A binder for the DUF4357 domain-containing protein from Alphaproteobacteria has to satisfy several kinds of chemistry at once. The site mixes exposed hydrophobic side chains with carboxylates, serine hydroxyls and open stretches of loop backbone. Covering the nonpolar surface releases water, but every polar group buried along with it needs a new hydrogen-bonding partner.

The target sequence is: MSENDWFVMRPQKAQAYGRPVGDGFLVRKGSTAMREGSPRVKRDREERDRLVRQGVLVPDTDPDLYRFSRDHLFGSSSVAGGIVKDGNCSGPQSWRRPTDRKTIKEVFR

The starting binder is an antibody Fv: VH: EVQLVESGGGLVQPDGSLRLSCAVSGYSSSSTNNINWIRQTPGKGLEWVASVSEDGLKFYNPSVKGRITISRDGSKNTFYLQMNSLRAEDTAVYYCAKLLFTASLGRFYVWGQGTLVTVSS VL: DIQLTQSPSSLSASVGDRVTITCRASKSVTVLSINLLNWYQQKPGRAPKLLIYAASYLASGVPSRFSGSGSGTDFTLTISSLQPEDFATYYCQQILSPTRTFGQGTKVEIK

Nothing here has been assayed; all structures and effects on binding are a model's predictions. Numbering is sequential along each chain and follows no antibody scheme. Binder residues are marked heavy or light, and the rest belong to the target. Each design is made from, and compared with, the template, meaning the best design so far.

Design 1, heavy D55T + light L32F, is strongly disfavored by the calculation. In the starting template, heavy D55 hydrogen bonds to the backbone and side chains of target S77 and S78 and rests against P92, while light L32 lies among target W6, L26, R28 and D71. Threonine removes a carboxylate well suited to those serines, and phenylalanine adds bulk. The variant cannot be placed reliably on the target, so either change could be responsible. Neither is kept.

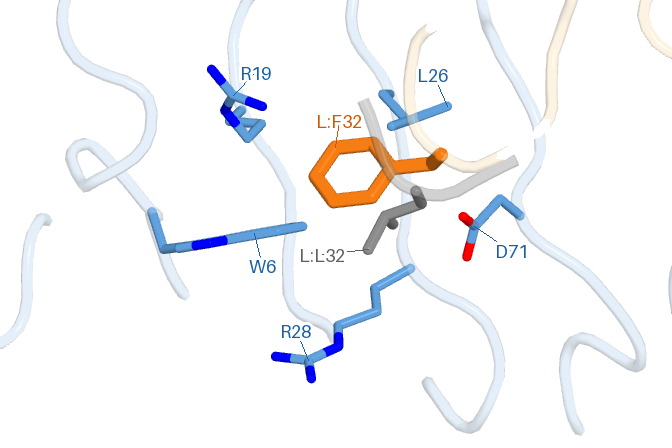
Light L32F is shown with target W6, R19, L26, R28 and D71, with the old side chain gray, the new one orange and the target residues blue. Each close-up shows one of several predicted models, with close polar atoms joined by dashes; the text goes by what most predictions agree on, which may be fewer bonds.

Design 2 combines heavy D55Y + light S33Y, and the calculation disfavors it heavily. Tyrosines replace both the aspartate at the target's serines and the small light-chain serine that hydrogen bonds to target D71. Tyrosine has a hydroxyl too, but holds it much farther from the backbone, probably too far to reproduce either interaction. Again no dependable pose emerges, and the template stands.

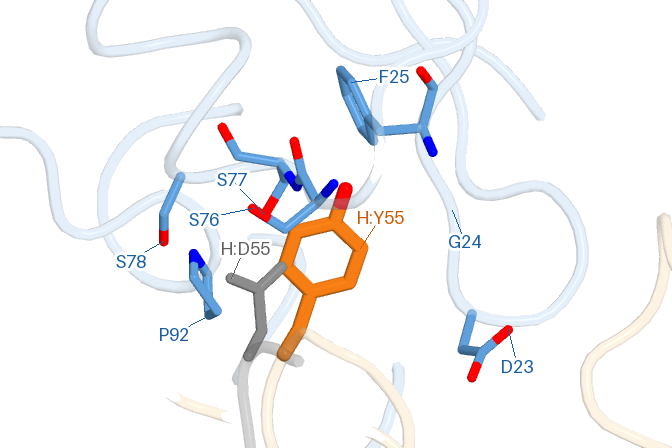
Heavy D55Y, laid onto the template's pose, is shown with target D23, G24, F25, S76, S77, S78 and P92.

Design 3, heavy T32N + light P98L, is favored. Light P98, in CDR-L3, only grazes target G22, whereas leucine settles against it and reaches F108. Covering an aromatic ring with an aliphatic side chain is a plausible source of the gain. Heavy position 32 has no persistent target contact before or after, though an indirect contribution cannot be excluded. Both mutations enter the template.

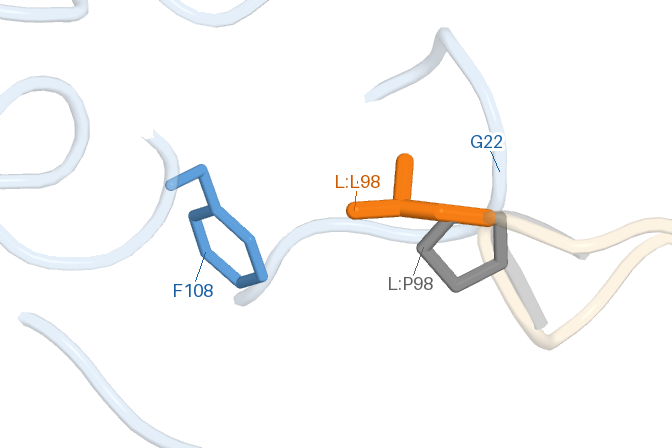
Light P98L is shown with target G22 and F108.

With heavy F101L + light L98I, design 4 is favored by the calculation. Heavy L101 lies against target G75, as the phenylalanine does, suggesting that this contact needs no ring. Light I98 keeps target F108 and trades G22 for E3. Around target D23, heavy S53 loses contact, but heavy R107 gains a hydrogen bond to the backbone and heavy Y109 one to the side chain. The benefit may therefore lie partly away from the mutated residues. Both mutations are carried forward.

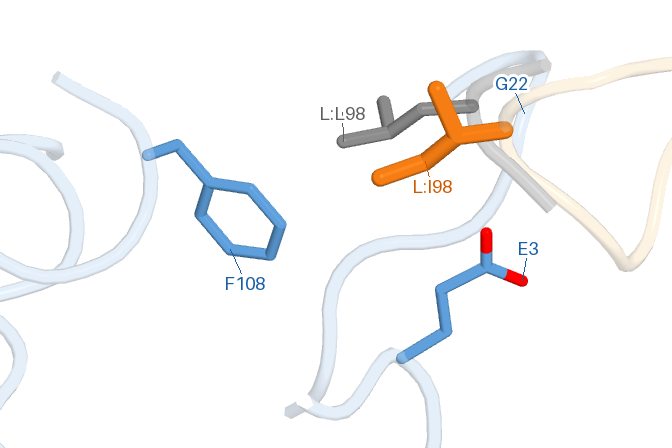
Light L98I is shown beside target E3, G22 and F108.

Design 5 introduces heavy D55S + heavy F59T and is strongly disfavored. Serine keeps heavy position 55 small and polar but gives up its charge, and threonine removes the ring that heavy F59 sets against target F108. The new contacts are unknown because the pose is uncertain. Three different replacements of heavy D55 have now fared badly, which points to the aspartate, although each has a companion mutation. The template is unchanged.

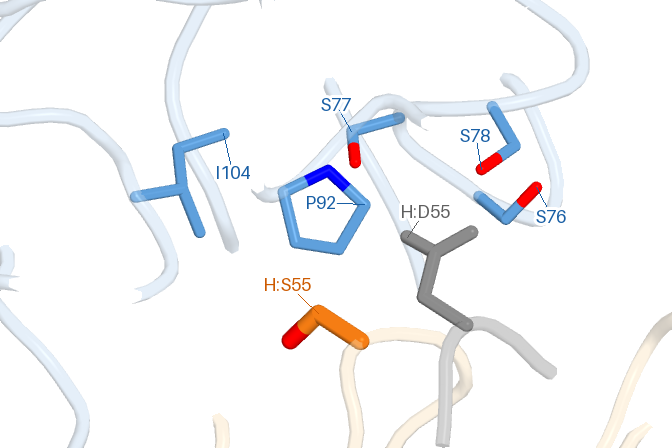
Heavy D55S, superimposed on the template's pose, is shown with target S76, S77, S78, P92 and I104.

For design 6, heavy L57V + light R100Y, the calculation is essentially indifferent. The shorter heavy V57 nearly loses target P92. Light R100 gives up a salt bridge with target D23 and a hydrogen bond to the G22 backbone, but tyrosine lies against both residues and hydrogen bonds to D23. The binder shifts, gaining contacts at target H72 and L73 while losing others at D23, G75 and S77. Gains and losses appear to cancel, and the pair is not adopted.

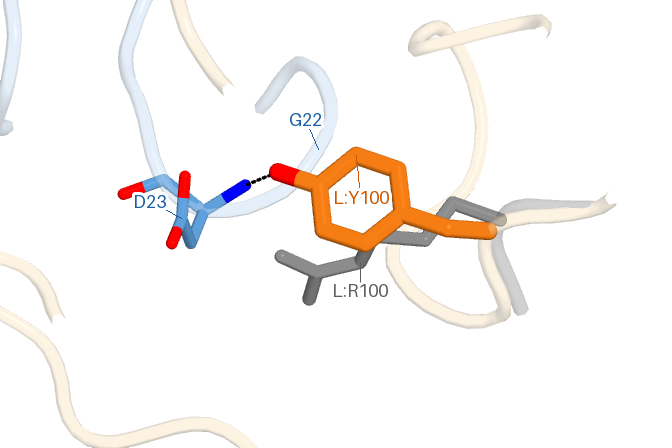
Light R100Y is shown with target G22 and D23.

Design 7 carries heavy K58T + light S33T, a pair the calculation favors. Light T33 preserves the serine's backbone and side-chain hydrogen bonds to target D71, and nearby light V31 picks up target R19. Threonine's branched side chain may steady CDR-L1 while keeping a hydroxyl in place. Heavy position 58 has no lasting contact in either form, so the contacts cannot reveal its share. This design becomes the template.

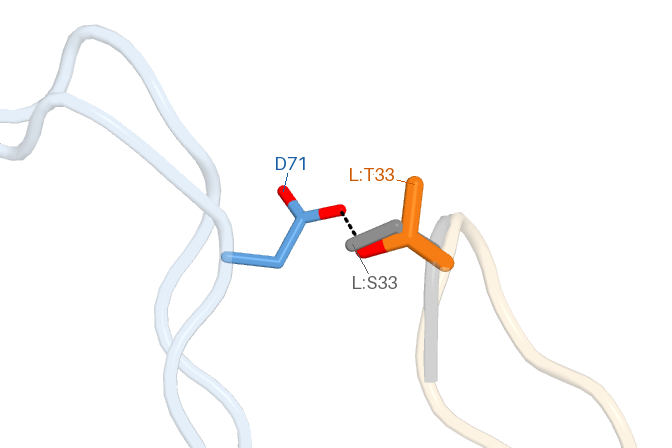
Light S33T is shown next to target D71.

Design 8, light L32F + light L36F, is disfavored. Light F32 retains target W6, R28 and D71, and light F36 adds L26 to its neighbors V21 and L73. However, the pose moves, light T33 loses its hydrogen bonds to target D71, and light V31 leaves R19. The larger rings seem to gain nonpolar contact at the cost of polar alignment, and both leucines stay.

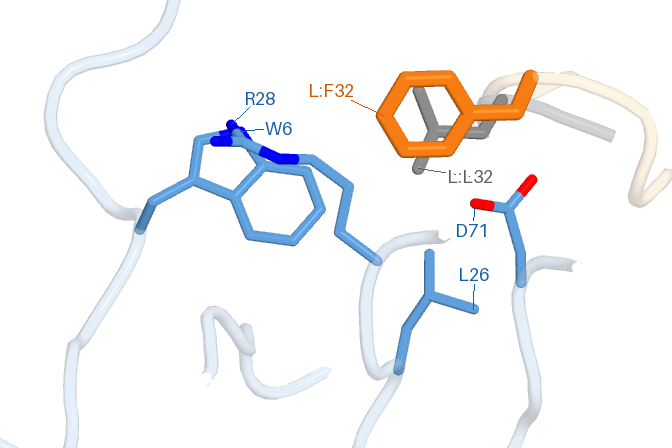
Light L32F is shown among target W6, L26, R28 and D71.

Light L96F + light S97A make up design 9, which the calculation disfavors. Light L96 forms a main-chain hydrogen bond with the backbone of target G22; phenylalanine loses it and merely skims R19 and V21. Light A97 loses the serine's faint contact with target E3. As the binder moves, it gains contacts at target W6 and G22 but loses others at L73 and E3. A side chain can thus matter even where the bond is made by backbone, presumably by positioning the loop. The template is retained.

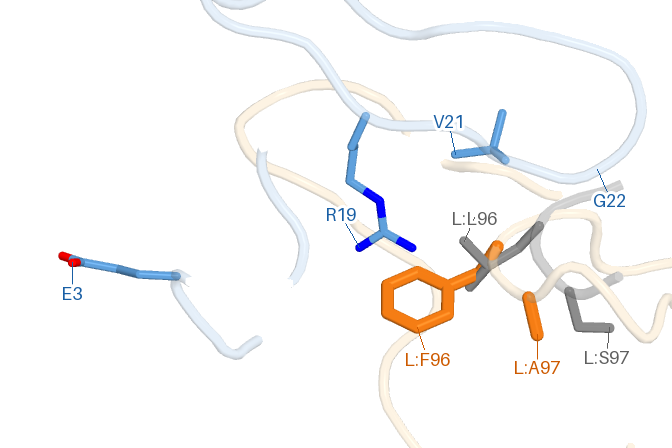
Light L96F and light S97A are shown with target E3, R19, V21 and G22.

Design 10, light L96F + light R100Q, is also disfavored. Light F96 again lacks the main-chain bond to target G22. Glutamine, shorter than arginine, only brushes G22 and D23, so the hydrogen bond from light R100 to the G22 backbone disappears too. The phenylalanine shared with design 9 is a likely contributor, though it is not tested alone. Both mutations are dropped.

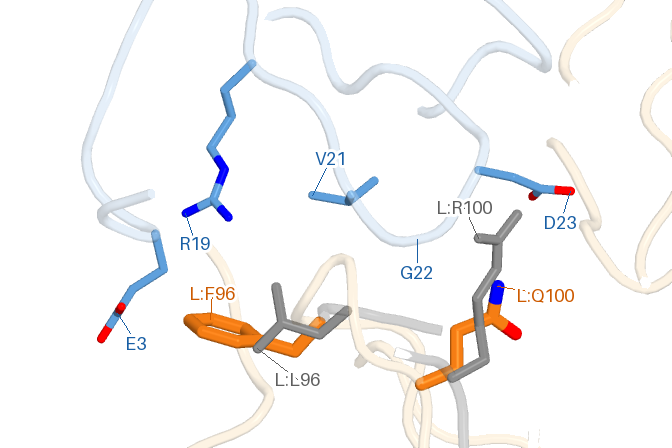
Light L96F and light R100Q are shown with target E3, R19, V21, G22 and D23.

In design 11, heavy E54K + heavy L101R are disfavored by a wide margin. Heavy E54 hydrogen bonds to the backbone and hydroxyl of target S78, while lysine, whose charged amine cannot accept such bonds, finds no stable partner. Heavy R101 gains a salt bridge with target D23 and a hydrogen bond to the G75 backbone. Yet the pose shifts, and CDR-L1 loses contacts with target R19, L26 and L73. The new salt bridge apparently cannot repay these losses, and the template stays.

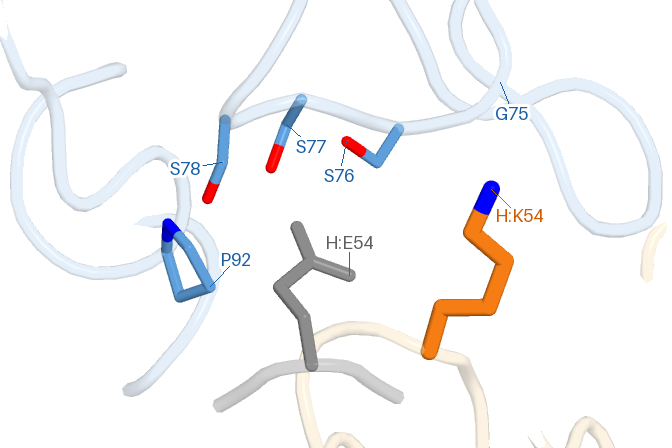
Heavy E54K is shown with target G75, S76, S77, S78 and P92.

Design 12, light V31L + light I98L, is favored by the calculation. Light L31 keeps the valine's neighbors, target R19 and L26, with a longer side chain. Light L98 keeps target E3 and F108, including its backbone hydrogen bond to E3, and adds V21. These modest changes in shape probably improve the fit. Because isoleucine and leucine at light position 98 each arrive in favored pairs, neither is shown to be superior alone. Both mutations join the template.

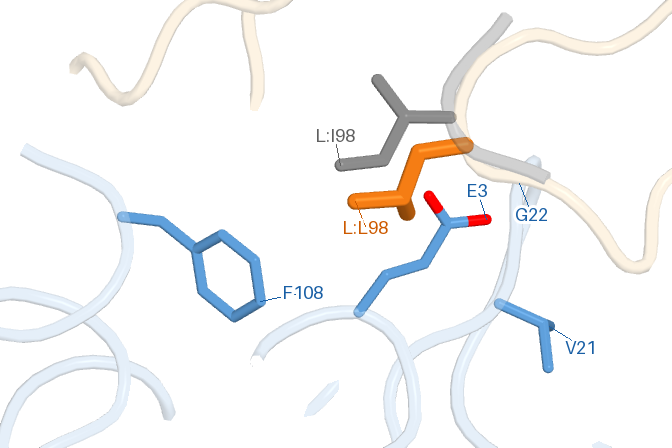
Light I98L is shown with target E3, V21, G22 and F108.

Design 13 pairs heavy L99S + light I34V and is sharply disfavored. Heavy S99 gains a hydrogen bond to target D23, which the leucine scarcely reaches. Light I34 rests on target L26 and D71, but valine, one carbon smaller, holds neither. In the altered pose, heavy L105 meets target L73, while heavy E54 and heavy D55 lose hydrogen bonds to target S76, S78 and S90. The larger side chains may help seat the whole binder, and they are kept.

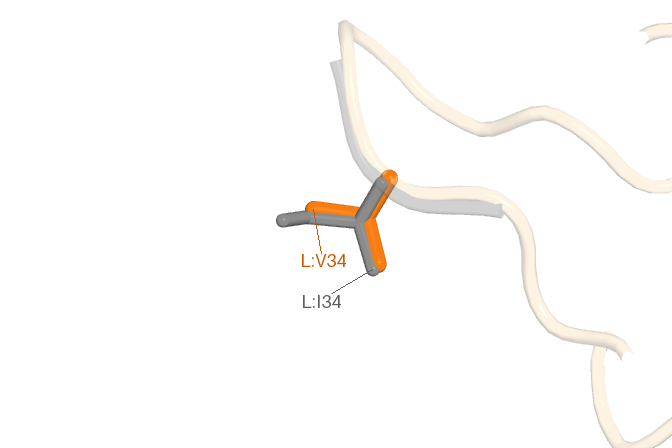
Light I34V is shown with the template laid onto the variant's pose.

Design 14 is heavy S31L + light I95L, which the calculation strongly disfavors. Heavy L31 makes only glancing contact with target V79, as serine does, and with R43 and D44. Light L95 keeps its main-chain bond to target G22 but leans on G22 instead of D23. Neighboring light L96 loses its own bond to G22, and hydrogen bonds from heavy E54 to target S76 and heavy D55 to Q93 vanish. Moving a side-chain branch may disturb CDR-L3, though the distant losses have no clear explanation. The pair is discarded.

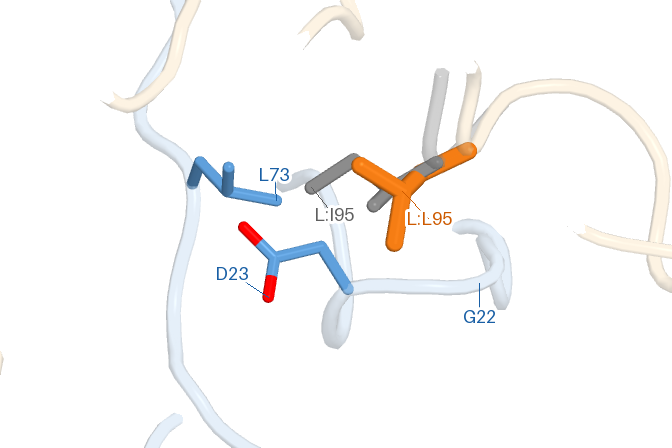
Light I95L is shown with target G22, D23 and L73.

Design 15, light L31F + light L32M, is heavily disfavored. Locally little changes: light F31 adds target W6 to R19 and L26, and light M32 keeps W6, R28 and D71. The losses are hydrogen bonds elsewhere, between heavy E54 and target S78, heavy D55 and Q93, and light L96 and G22. Reshaping CDR-L1 may slightly misalign the rest of the interface. Neither mutation is adopted.

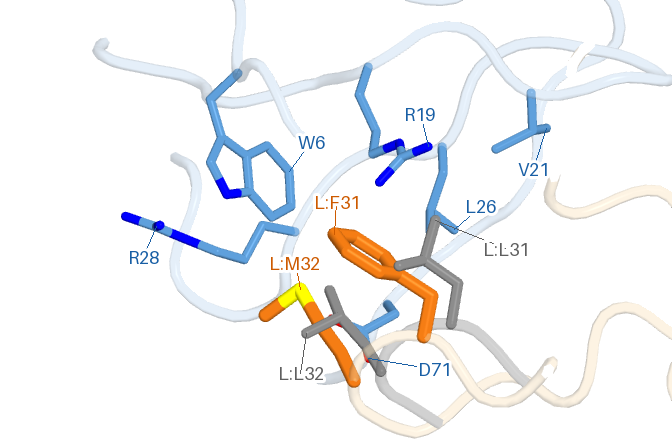
Light L31F and light L32M are shown with target W6, R19, V21, L26, R28 and D71.

Design 16 combines heavy L57I + light L32M and is strongly disfavored by the calculation. Heavy I57 keeps target K105 but exchanges P92 for F108. Light M32 again has the same neighbors as leucine, and again the bonds from heavy D55 to target Q93 and light L96 to G22 are lost. The repetition casts suspicion on the flexible methionine without isolating it. The template remains in place.

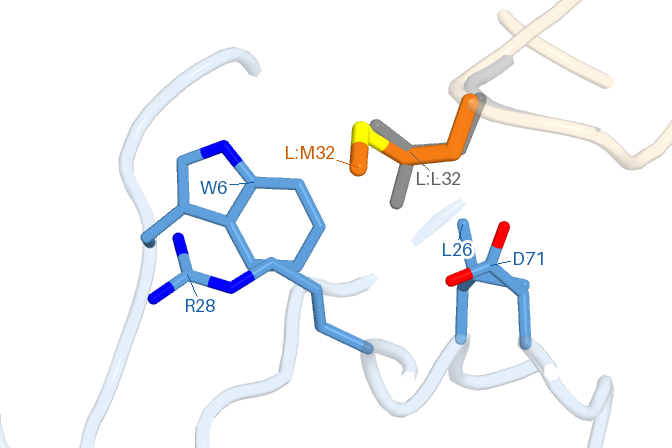
Light L32M is shown with target W6, L26, R28 and D71.

The best design overall is design 12, which differs from the start by heavy T32N + heavy K58T + heavy F101L + light V31L + light S33T + light P98L. The calculation strongly favors it over the starting Fv and predicts its interface with confidence.

Its sequence is: VH: EVQLVESGGGLVQPDGSLRLSCAVSGYSSSSNNNINWIRQTPGKGLEWVASVSEDGLTFYNPSVKGRITISRDGSKNTFYLQMNSLRAEDTAVYYCAKLLLTASLGRFYVWGQGTLVTVSS VL: DIQLTQSPSSLSASVGDRVTITCRASKSVTLLTINLLNWYQQKPGRAPKLLIYAASYLASGVPSRFSGSGSGTDFTLTISSLQPEDFATYYCQQILSLTRTFGQGTKVEIK

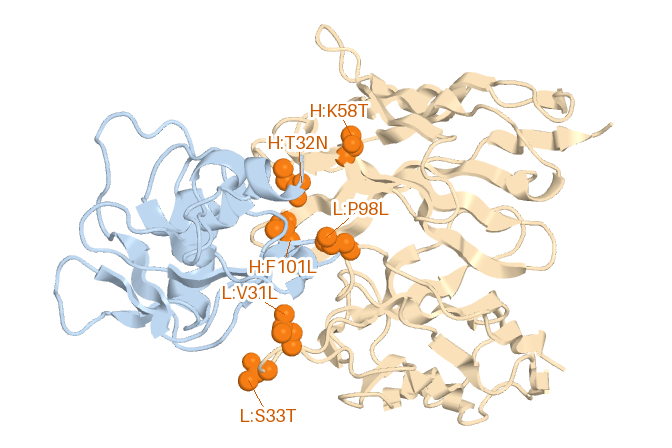
The final complex is shown with the target pale blue, the binder pale orange and the side chains that differ from the start as orange spheres.

The predictions favor a binder that holds three regions of this target together. At the patch formed by target W6, V21, L26 and L73, they favor branched aliphatic side chains, namely leucines at light 31, 32 and 36 and isoleucine at light 34, with a small hydroxyl residue at light 33 for target D71. At the target's G22 and D23 loop, they favor main-chain hydrogen bonds from light I95 and light L96, supported by donors at light 100, heavy 107 and heavy 109. At target S76, S78, S90 and Q93, they favor the carboxylates of heavy E54 and heavy D55, with heavy L57 covering P92. Target F108 is covered by heavy F59 and by leucine or isoleucine at light 98.

Since every mutation comes in a pair, these preferences are inferences. The changes to avoid appear to be removing either heavy-chain carboxylate, introducing aromatic rings into CDR-L1 or at light 96, placing methionine at light 32, and shortening or reshaping light I34 and light I95. Predicted binding improves with modest adjustments of shape that preserve the hydrogen bonds on both chains.